Designing a minibinder against a Mur ligase family protein

The target is a Mur ligase family protein from Porphyromonas sp.

Target sequence: MTLSTLLQGIAYTSPSDPALIAGCEITHITEDSRAVKPGTLFVALRGVHADGHRFVPAAIEAGARAVLVETLPEEQRADVAYIVVSSTAEVLGLTSSALHGHPSQAMQVVGVTGTNGKTTIATLLFRLFRAAGYRCGLLSTVCNYIEDEAVPATHTTPSAPELQALLARMQAAGCTHVFMEVSSHAMAQHRAAGVHFRGGIFTNLTR

Starting binder: QKAKNFAETQRRAKEYKEKSGLKDVTVELSEKNGQVFLRLSKDPKDMSPDELLRFGQLFKNIMELNQ

Backbone model:
Amino acid sequence: MTLSTLLQGIAYTSPSDPALIAGCEITHITEDSRAVKPGTLFVALRGVHADGHRFVPAAIEAGARAVLVETLPEEQRADVAYIVVSSTAEVLGLTSSALHGHPSQAMQVVGVTGTNGKTTIATLLFRLFRAAGYRCGLLSTVCNYIEDEAVPATHTTPSAPELQALLARMQAAGCTHVFMEVSSHAMAQHRAAGVHFRGGIFTNLTR
Amino acid sequence: QKAKNFAETQRRAKEYKEKSGLKDVTVELSEKNGQVFLRLSKDPKDMSPDELLRFGQLFKNIMELNQ
């Protein structure tokens, strides 16, 4: 997918040649400079303890020719596309969804949030809908499922690229419903970056 | 058209809630930006297996109205 296609509908600025943006092929998106390879869009996230912008030179050396930043580096290469956005975290989710063809828009994604019982409700609904004949995915802190295939959780919270790849696998498996544990903040805002929710269930939240 | 469908969904959901047998669990239905939300009055860890199953069936019936 070209970089210009990934960026459709996204507000950005760039000092780079528009022809470079239109011609840059992206096959992989990551915020981890150690995972960069040719065809990667590297996304510089600002973390609490580390600023991903400092890894832009390493990502380019590893083969990235497109980078998504909040602040331009002092030195720039003419053969690298630099995309400037207000939030690299948000655009990481949006571009990851676009790379996979927006899989959450093709399924009924139901978020489950609350202080306790998220896993209980999400797992219950997953099992109940499968018993009713629907093909379903489960995104849980314990284990992810694509129908009866267990997909071990690698972290307590998957990255946006990992999440969108799992959703794409669920879509490819013919899933019509996905039950997903989410934070109450993301559900109250009707968004996780790049995920289209059909709706949500709030368990024992405030009041 | 979406607003009309949601109002009918709320009416039918109330009927399903009454038939569900969930007496000690309040389920509040709301809509925001075309998305449907349910709020439970009881912590799922405090719900009996029967209450959980009845809630699951209620939710499934509501989702099927909006297909």
């Amino acid at each position: 997918m070209t970089l210009s296609t990934l960026l459709q509908g996204i507000a950005y600025t760039s000092p780079s040649d528009p022809a470079l943006i239109a011609g840059c092929e992206i096959t992989h998106i990551t915020e981890d400079s150690r995972a960069v390879k040719p065809g990667t869009l590297f996304v510089a996230l600002r973390g609490v303890h580390a600023d991903g912008h400092r890894f832009v030179p390493a990502a380019i050396e590893a083969g990235a020719r497109a980078v998504l930043v909040e602040t331009l580096p002092e030195e720039q290469r003419a053969d690298v596309a630099y995309i400037v956005v207000s939030s690299t975290a948000e655009v990481l989710g949006l571009t990851s969804s676009a790379l996979h063809g927006h899989p959450s828009q093709a399924m009924q994604v139901v978020g489950v949030t609350g202080t306790n019982g998220k896993t209980t409700i999400a797992t219950l609904l997953f099992r109940l809908f499968r018993a009713a004949g629907y093909r379903c995915g489960l995104l849980s802190t314990v284990c992810n499922y694509i129908e009866d295939e267990a997909v071990p959780a690698t972290h307590t919270t998957p990255s946006a690229p990992e999440l969108q790849a799992l959703l794409a696998r669920m879509q490819a498996a013919g899933c019509t419903h996905v039950f997903m544990e989410v934070s109450s903040h993301a559900m109250a805002q009707h968004r996780a970056a790049g995920v289209h929710f059909r709706g949500g269930i709030f368990t024992n939240l405030t009041r | 058209q979406k607003a009309k469908n949601f109002a009918e969904t709320q009416r039918r959901a109330k009927e399903y809630k009454e038939k569900s047998g969930l007496k000690d669990v309040t389920v509040e239905l709301s809509e925001k930006n075309g998305q449907v939300f349910l709020r439970l009055s009881k912590d799922p860890k405090d719900m009996s297996p029967d209450e959980l199953l009845r809630f699951g069936q209620l939710f499934k019936n509501i989702m099927e109205l909006n297909q």

All structures and effects described here come from computational prediction, and none has been confirmed by experiment.

Problem: What does Asn66Met do near the end of the binder's second helix?

Solution: It is predicted to be strongly beneficial, and this design becomes the incumbent. Asn66 rests against target Arg198; methionine keeps that contact and adds a hydrogen bond through its backbone. Binder Gly34 also gains a backbone hydrogen bond to Arg198. A flexible, nonpolar side chain may suit the arginine's hydrocarbon stem and help both parts of the binder settle around it.

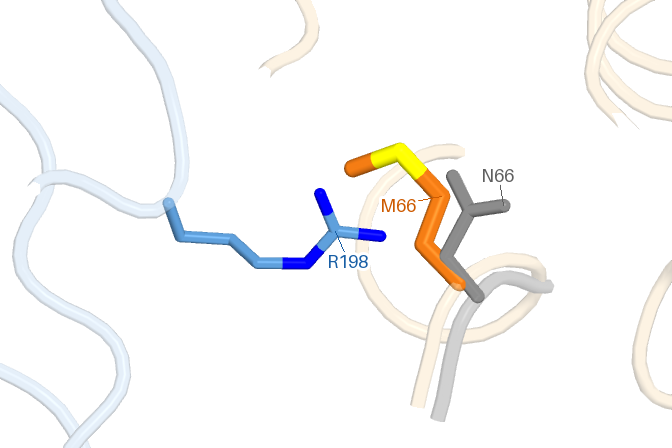
Asn66Met beside target Arg198, with the old side chain in gray, the new one in orange and target residues in blue. The close-ups each come from a single predicted structure, whose polar contacts are dashed; the discussion ignores those that don't recur across predictions.

Problem: How does Phe37Ile fare in the binder's second strand?

Solution: The mutation is expected to enhance affinity and joins Met66 in the new incumbent. Phenylalanine lies over target Gly199 and Gly200, whereas isoleucine touches Gly200 and Phe202. Binder Leu40 gains a backbone hydrogen bond with target Asn204, so the smaller side chain may let the binder and target strands pair further along.

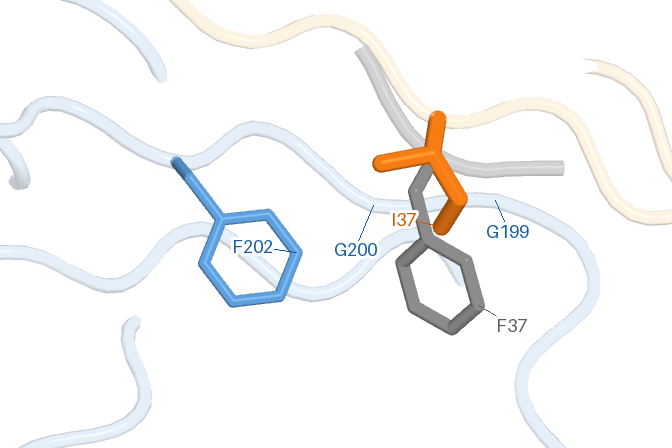
Phe37Ile with target Gly199, Gly200 and Phe202.

Problem: What follows from Ser48Thr, in the loop before the binder's second helix?

Solution: The prediction is neutral, and the incumbent stays. Neither serine nor threonine makes lasting contact with the target, so the extra methyl group presumably has nothing to engage.

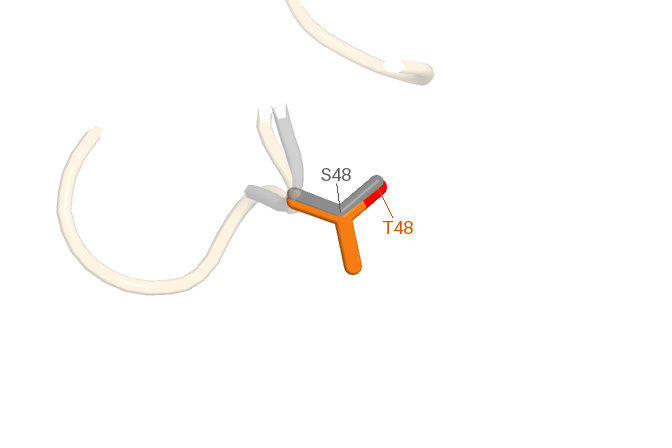
Ser48Thr, with no target residue near enough to be drawn.

Problem: What is the effect of Phe55Trp in the binder's second helix?

Solution: It is predicted to be deleterious and is dropped. Phe55 sits against target Ile121 and Ile201. Tryptophan keeps both and reaches Leu125, but binder Leu52 loses target Thr120, and binder Glu64 no longer lies against target Tyr134. The larger ring may nudge the helix out of position.

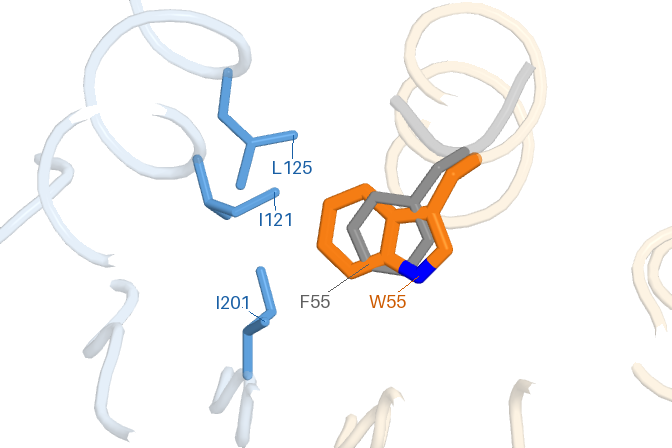
Phe55Trp with target Ile121, Leu125 and Ile201.

Problem: How does the design respond to Phe59Glu, one turn further along?

Solution: Affinity is expected to fall sharply, so Phe59 remains. Its ring nestles among target Val110, Leu125, Phe129 and Ile201, while the glutamate cannot be placed reliably. Burying a charge among these hydrophobic side chains is probably very costly.

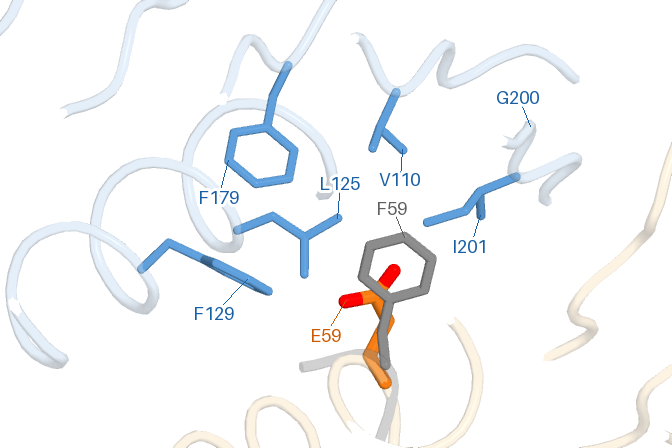
Phe59Glu with target Val110, Leu125, Phe129, Phe179, Gly200 and Ile201.

Problem: What happens with Leu53Met, early in the same helix?

Solution: This mutation is predicted to be neutral and is not kept. Leucine and methionine both only graze target Leu128, which suggests a peripheral position where either hydrophobic side chain serves.

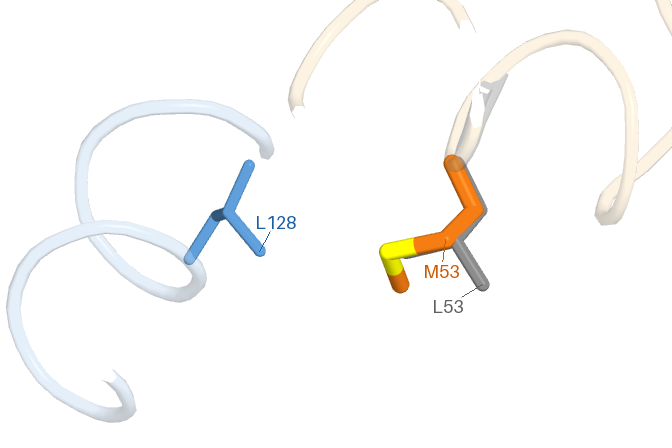
Leu53Met beside target Leu128.

Problem: What does Val36Leu do in the binder's second strand?

Solution: A large reduction in affinity is expected, and valine stays. Both residues form backbone hydrogen bonds with target Arg198 and Gly200, so their own contacts do not explain the result. The binder's neighboring Gln35 and Ile37 lose side-chain contact with target Arg198 and Gly200, respectively. Valine's branching close to the backbone favors strands and may hold this segment in better shape.

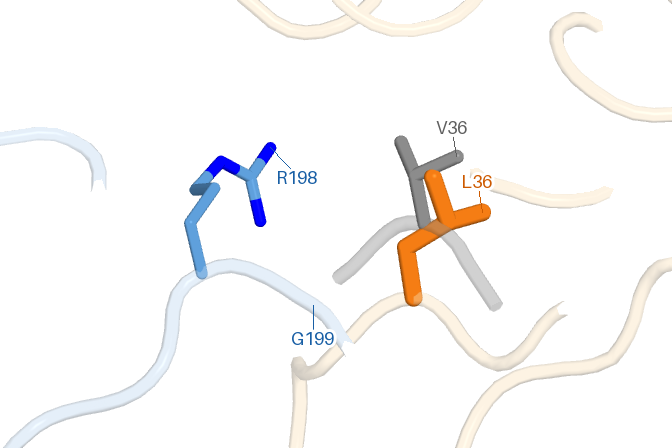
Val36Leu with target Arg198 and Gly199.

Problem: How does Ile37Leu, at the next strand position, compare with the incumbent?

Solution: It comes out neutral in the prediction, and isoleucine is retained. Leucine keeps the contact with target Gly200 but gives up Phe202, apparently at little cost. Taken with Phe37Ile, this suggests that a medium-sized aliphatic side chain matters more here than its exact branching.

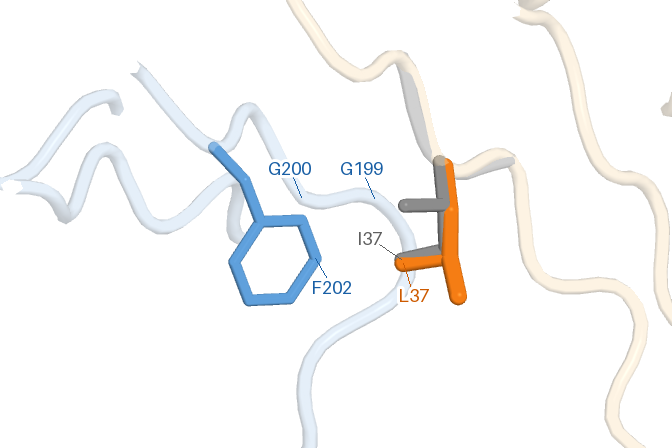
Ile37Leu with target Gly199, Gly200 and Phe202.

Problem: What comes of Gln35Met, near the start of that strand?

Solution: The mutation is expected to reduce affinity and is set aside. Glutamine hydrogen-bonds to the backbone of target Phe197 and leans on Arg198. Methionine touches Phe197, Arg198 and Gly199 but has no amide to make the bond. Broader nonpolar contact seems a poor exchange for it.

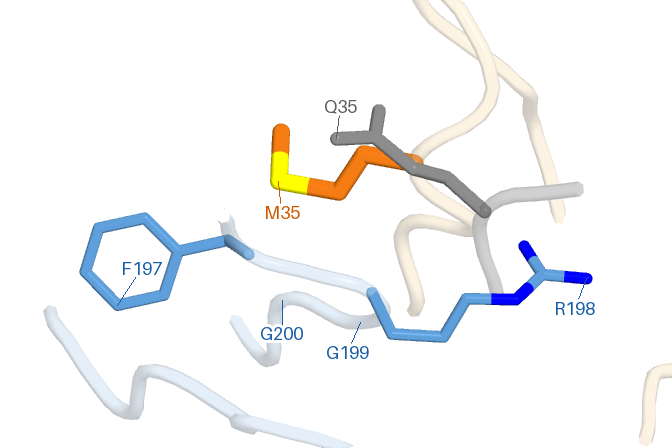
Gln35Met with target Phe197, Arg198, Gly199 and Gly200.

Problem: What is the effect of Asp43Gly, in the loop after the binder's second strand?

Solution: It is predicted to be strongly deleterious, leaving the incumbent in place. Aspartate lies against target Asn116 and Leu205, whereas glycine holds no steady contact. Further away, binder Gly34 loses its hydrogen bond to target Arg198. Removing the side chain may both cost an anchor and loosen the loop.

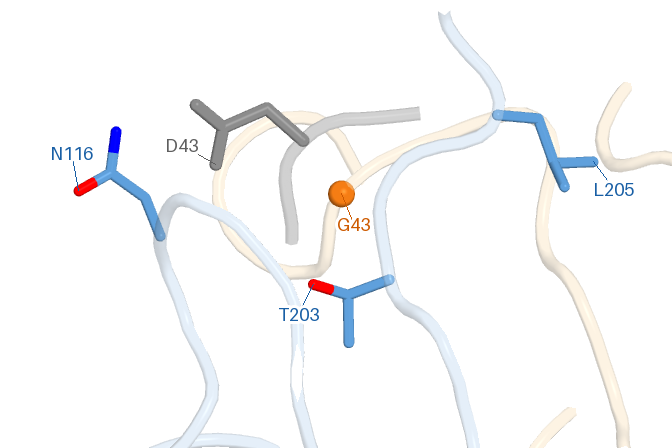
Asp43Gly with target Asn116, Thr203 and Leu205.

Problem: How does Lys60Ala fare in the middle of the binder's second helix?

Solution: Predicted affinity drops steeply, so lysine stays. It stretches across target Leu128, Phe129 and Ala132, while alanine reaches only Phe129. Binder Met63 also loses its contact with Phe129. Lysine's long hydrocarbon stem probably covers this nonpolar surface in a way a methyl group cannot.

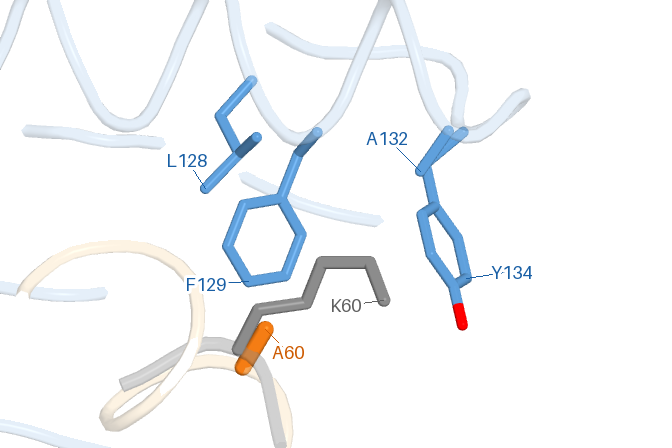
Lys60Ala with target Leu128, Phe129, Ala132 and Tyr134.

Problem: What follows from Met63His, one turn later?

Solution: This design is expected to bind far more weakly and is discarded. Methionine touches target Gln108 and Phe129, and histidine keeps only Phe129. Binder Val36 also loses its backbone hydrogen bond with target Arg198. A rigid, polar ring may fit poorly here and disturb the nearby strand pairing.

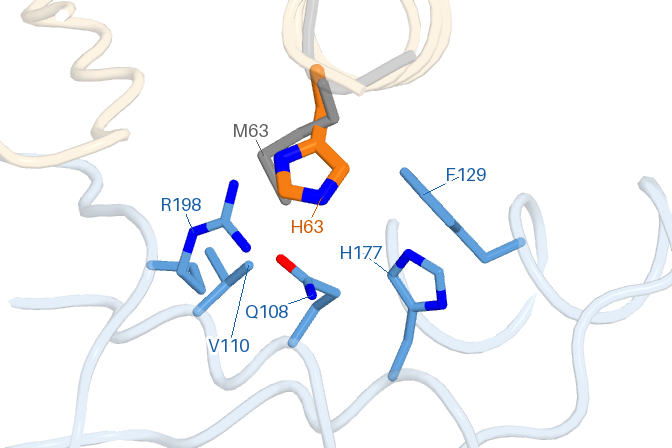
Met63His with target Gln108, Val110, Phe129, His177 and Arg198.

Problem: What does Met66Tyr do at the end of the binder's second helix?

Solution: The predicted effect is strongly deleterious, and methionine remains. Tyrosine preserves the backbone hydrogen bond to target Arg198, so that bond alone cannot account for methionine's advantage. Binder Met63 slips off target Phe129, and binder Glu64 loses its close fit against target Tyr134. Since asparagine also does much worse, the position seems to favor a slim, flexible, nonpolar side chain.

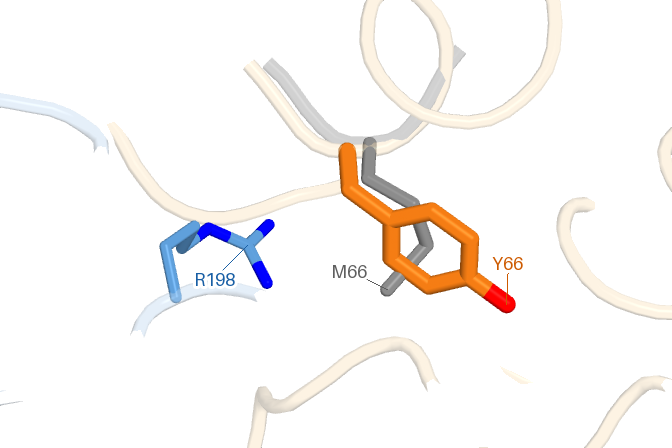
Met66Tyr beside target Arg198.

Problem: How does the design respond to Glu64Leu, late in the same helix?

Solution: The mutation is expected to reduce affinity greatly and is not adopted. Glutamate both rests against target Tyr134 and hydrogen-bonds to it. Leucine still touches the tyrosine but cannot form the bond, suggesting that nonpolar contact alone is insufficient.

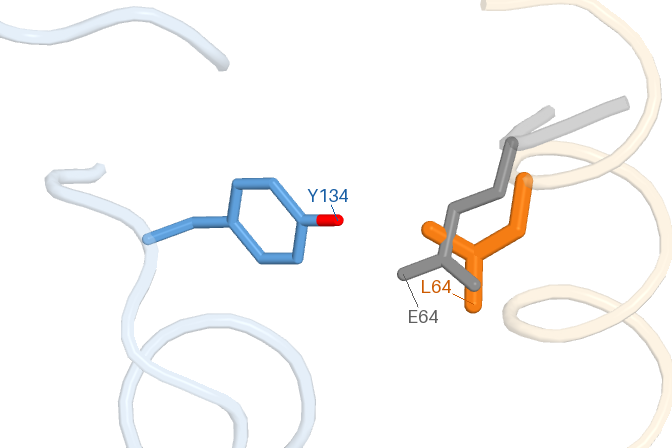
Glu64Leu beside target Tyr134.

Problem: What happens with Glu64Gln at that position?

Solution: It too is predicted to be strongly deleterious, so Glu64 stays. Glutamine keeps a hydrogen bond to target Tyr134 but no longer lies against it, and binder Leu40 loses its backbone bond with target Asn204. Both replacements remove the negative charge, and each preserves only part of the tyrosine interaction; either shortfall could explain the losses.

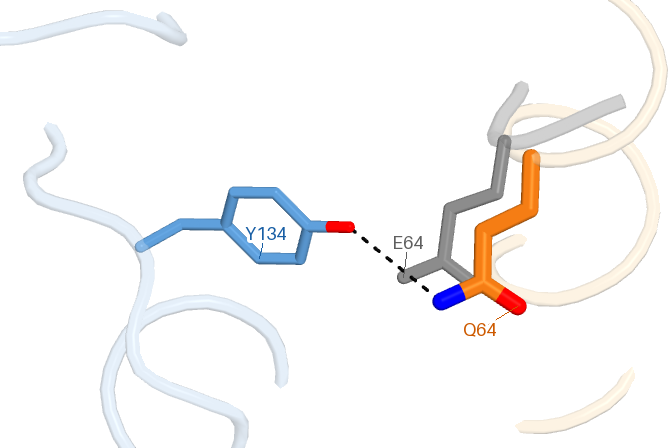
Glu64Gln beside target Tyr134.

Problem: What is the effect of Lys60Glu, a charge reversal in the binder's second helix?

Solution: It is predicted to be deleterious, though less so than alanine, and the incumbent stands. Like alanine, glutamate keeps target Phe129 but loses Leu128 and Ala132. Because reversing the charge costs less than truncating the side chain, lysine's reach may matter more than its charge.

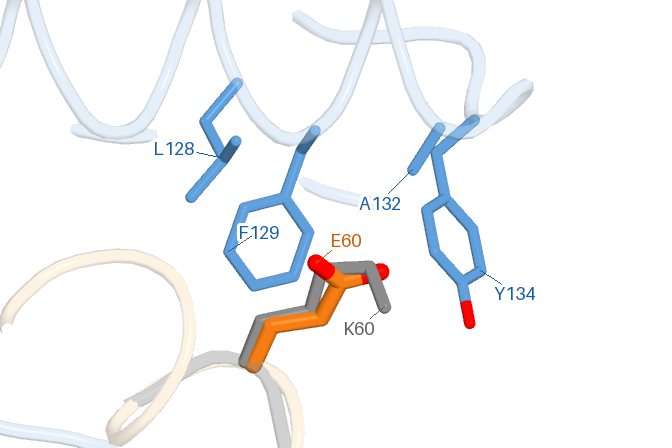
Lys60Glu with target Leu128, Phe129, Ala132 and Tyr134.

Problem: What comes of Gly34Tyr, at the start of the binder's second strand?

Solution: Affinity is expected to stay about the same, and glycine is kept. Tyrosine retains the backbone hydrogen bond to target Arg198 and adds side-chain contact with it, while binder Leu52 loses target Thr120. There appears to be room for a ring, but no net gain from it.

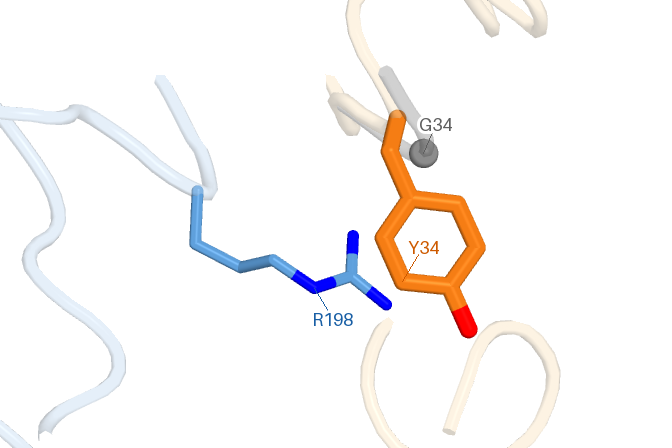
Gly34Tyr beside target Arg198.

The best design overall is Asn66Met+Phe37Ile, which has a confidently modelled interface and is predicted to bind far better than the starting binder.

Final binder: QKAKNFAETQRRAKEYKEKSGLKDVTVELSEKNGQVILRLSKDPKDMSPDELLRFGQLFKNIMELMQ

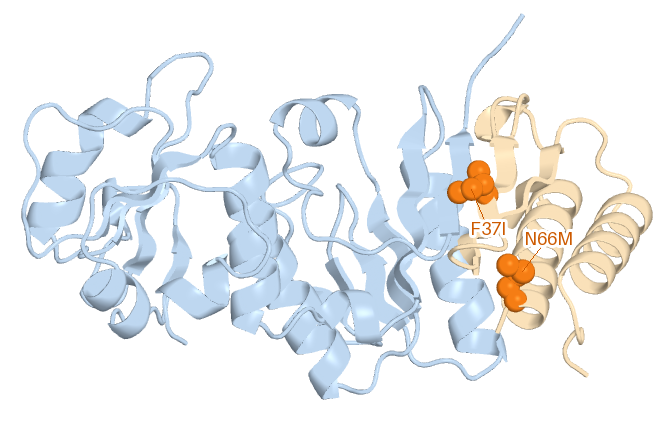
The whole final complex, with the target in pale blue, the binder in pale orange and the side chains that differ from the start as orange spheres.

For this target, the predictions favor a binder that pairs a strand with the target's strand and lays a helix over the adjacent hydrophobic surface. Binder Val36, Leu38 and Leu40 supply backbone hydrogen bonds to target Arg198, Gly200, Phe202 and Asn204. This binder strand does best with a hydrogen-bonding glutamine at 35, valine at 36 and isoleucine or leucine at 37, followed by Asp43 in the loop.

In the binder's helix, the predictions favor phenylalanine at 55 and 59 for the hydrophobic patch around target Ile201, a long lysine at 60, flexible methionines at 63 and 66, and glutamate at 64 facing target Tyr134. They argue against a charge at 59, bulkier or stiffer side chains at 55, 63 and 66, shorter ones at 43 and 60, leucine at 36, and the loss of polar groups at 35 or charge at 64. Binder positions 34, 48 and 53 tolerate the mutations tried but show no predicted gain.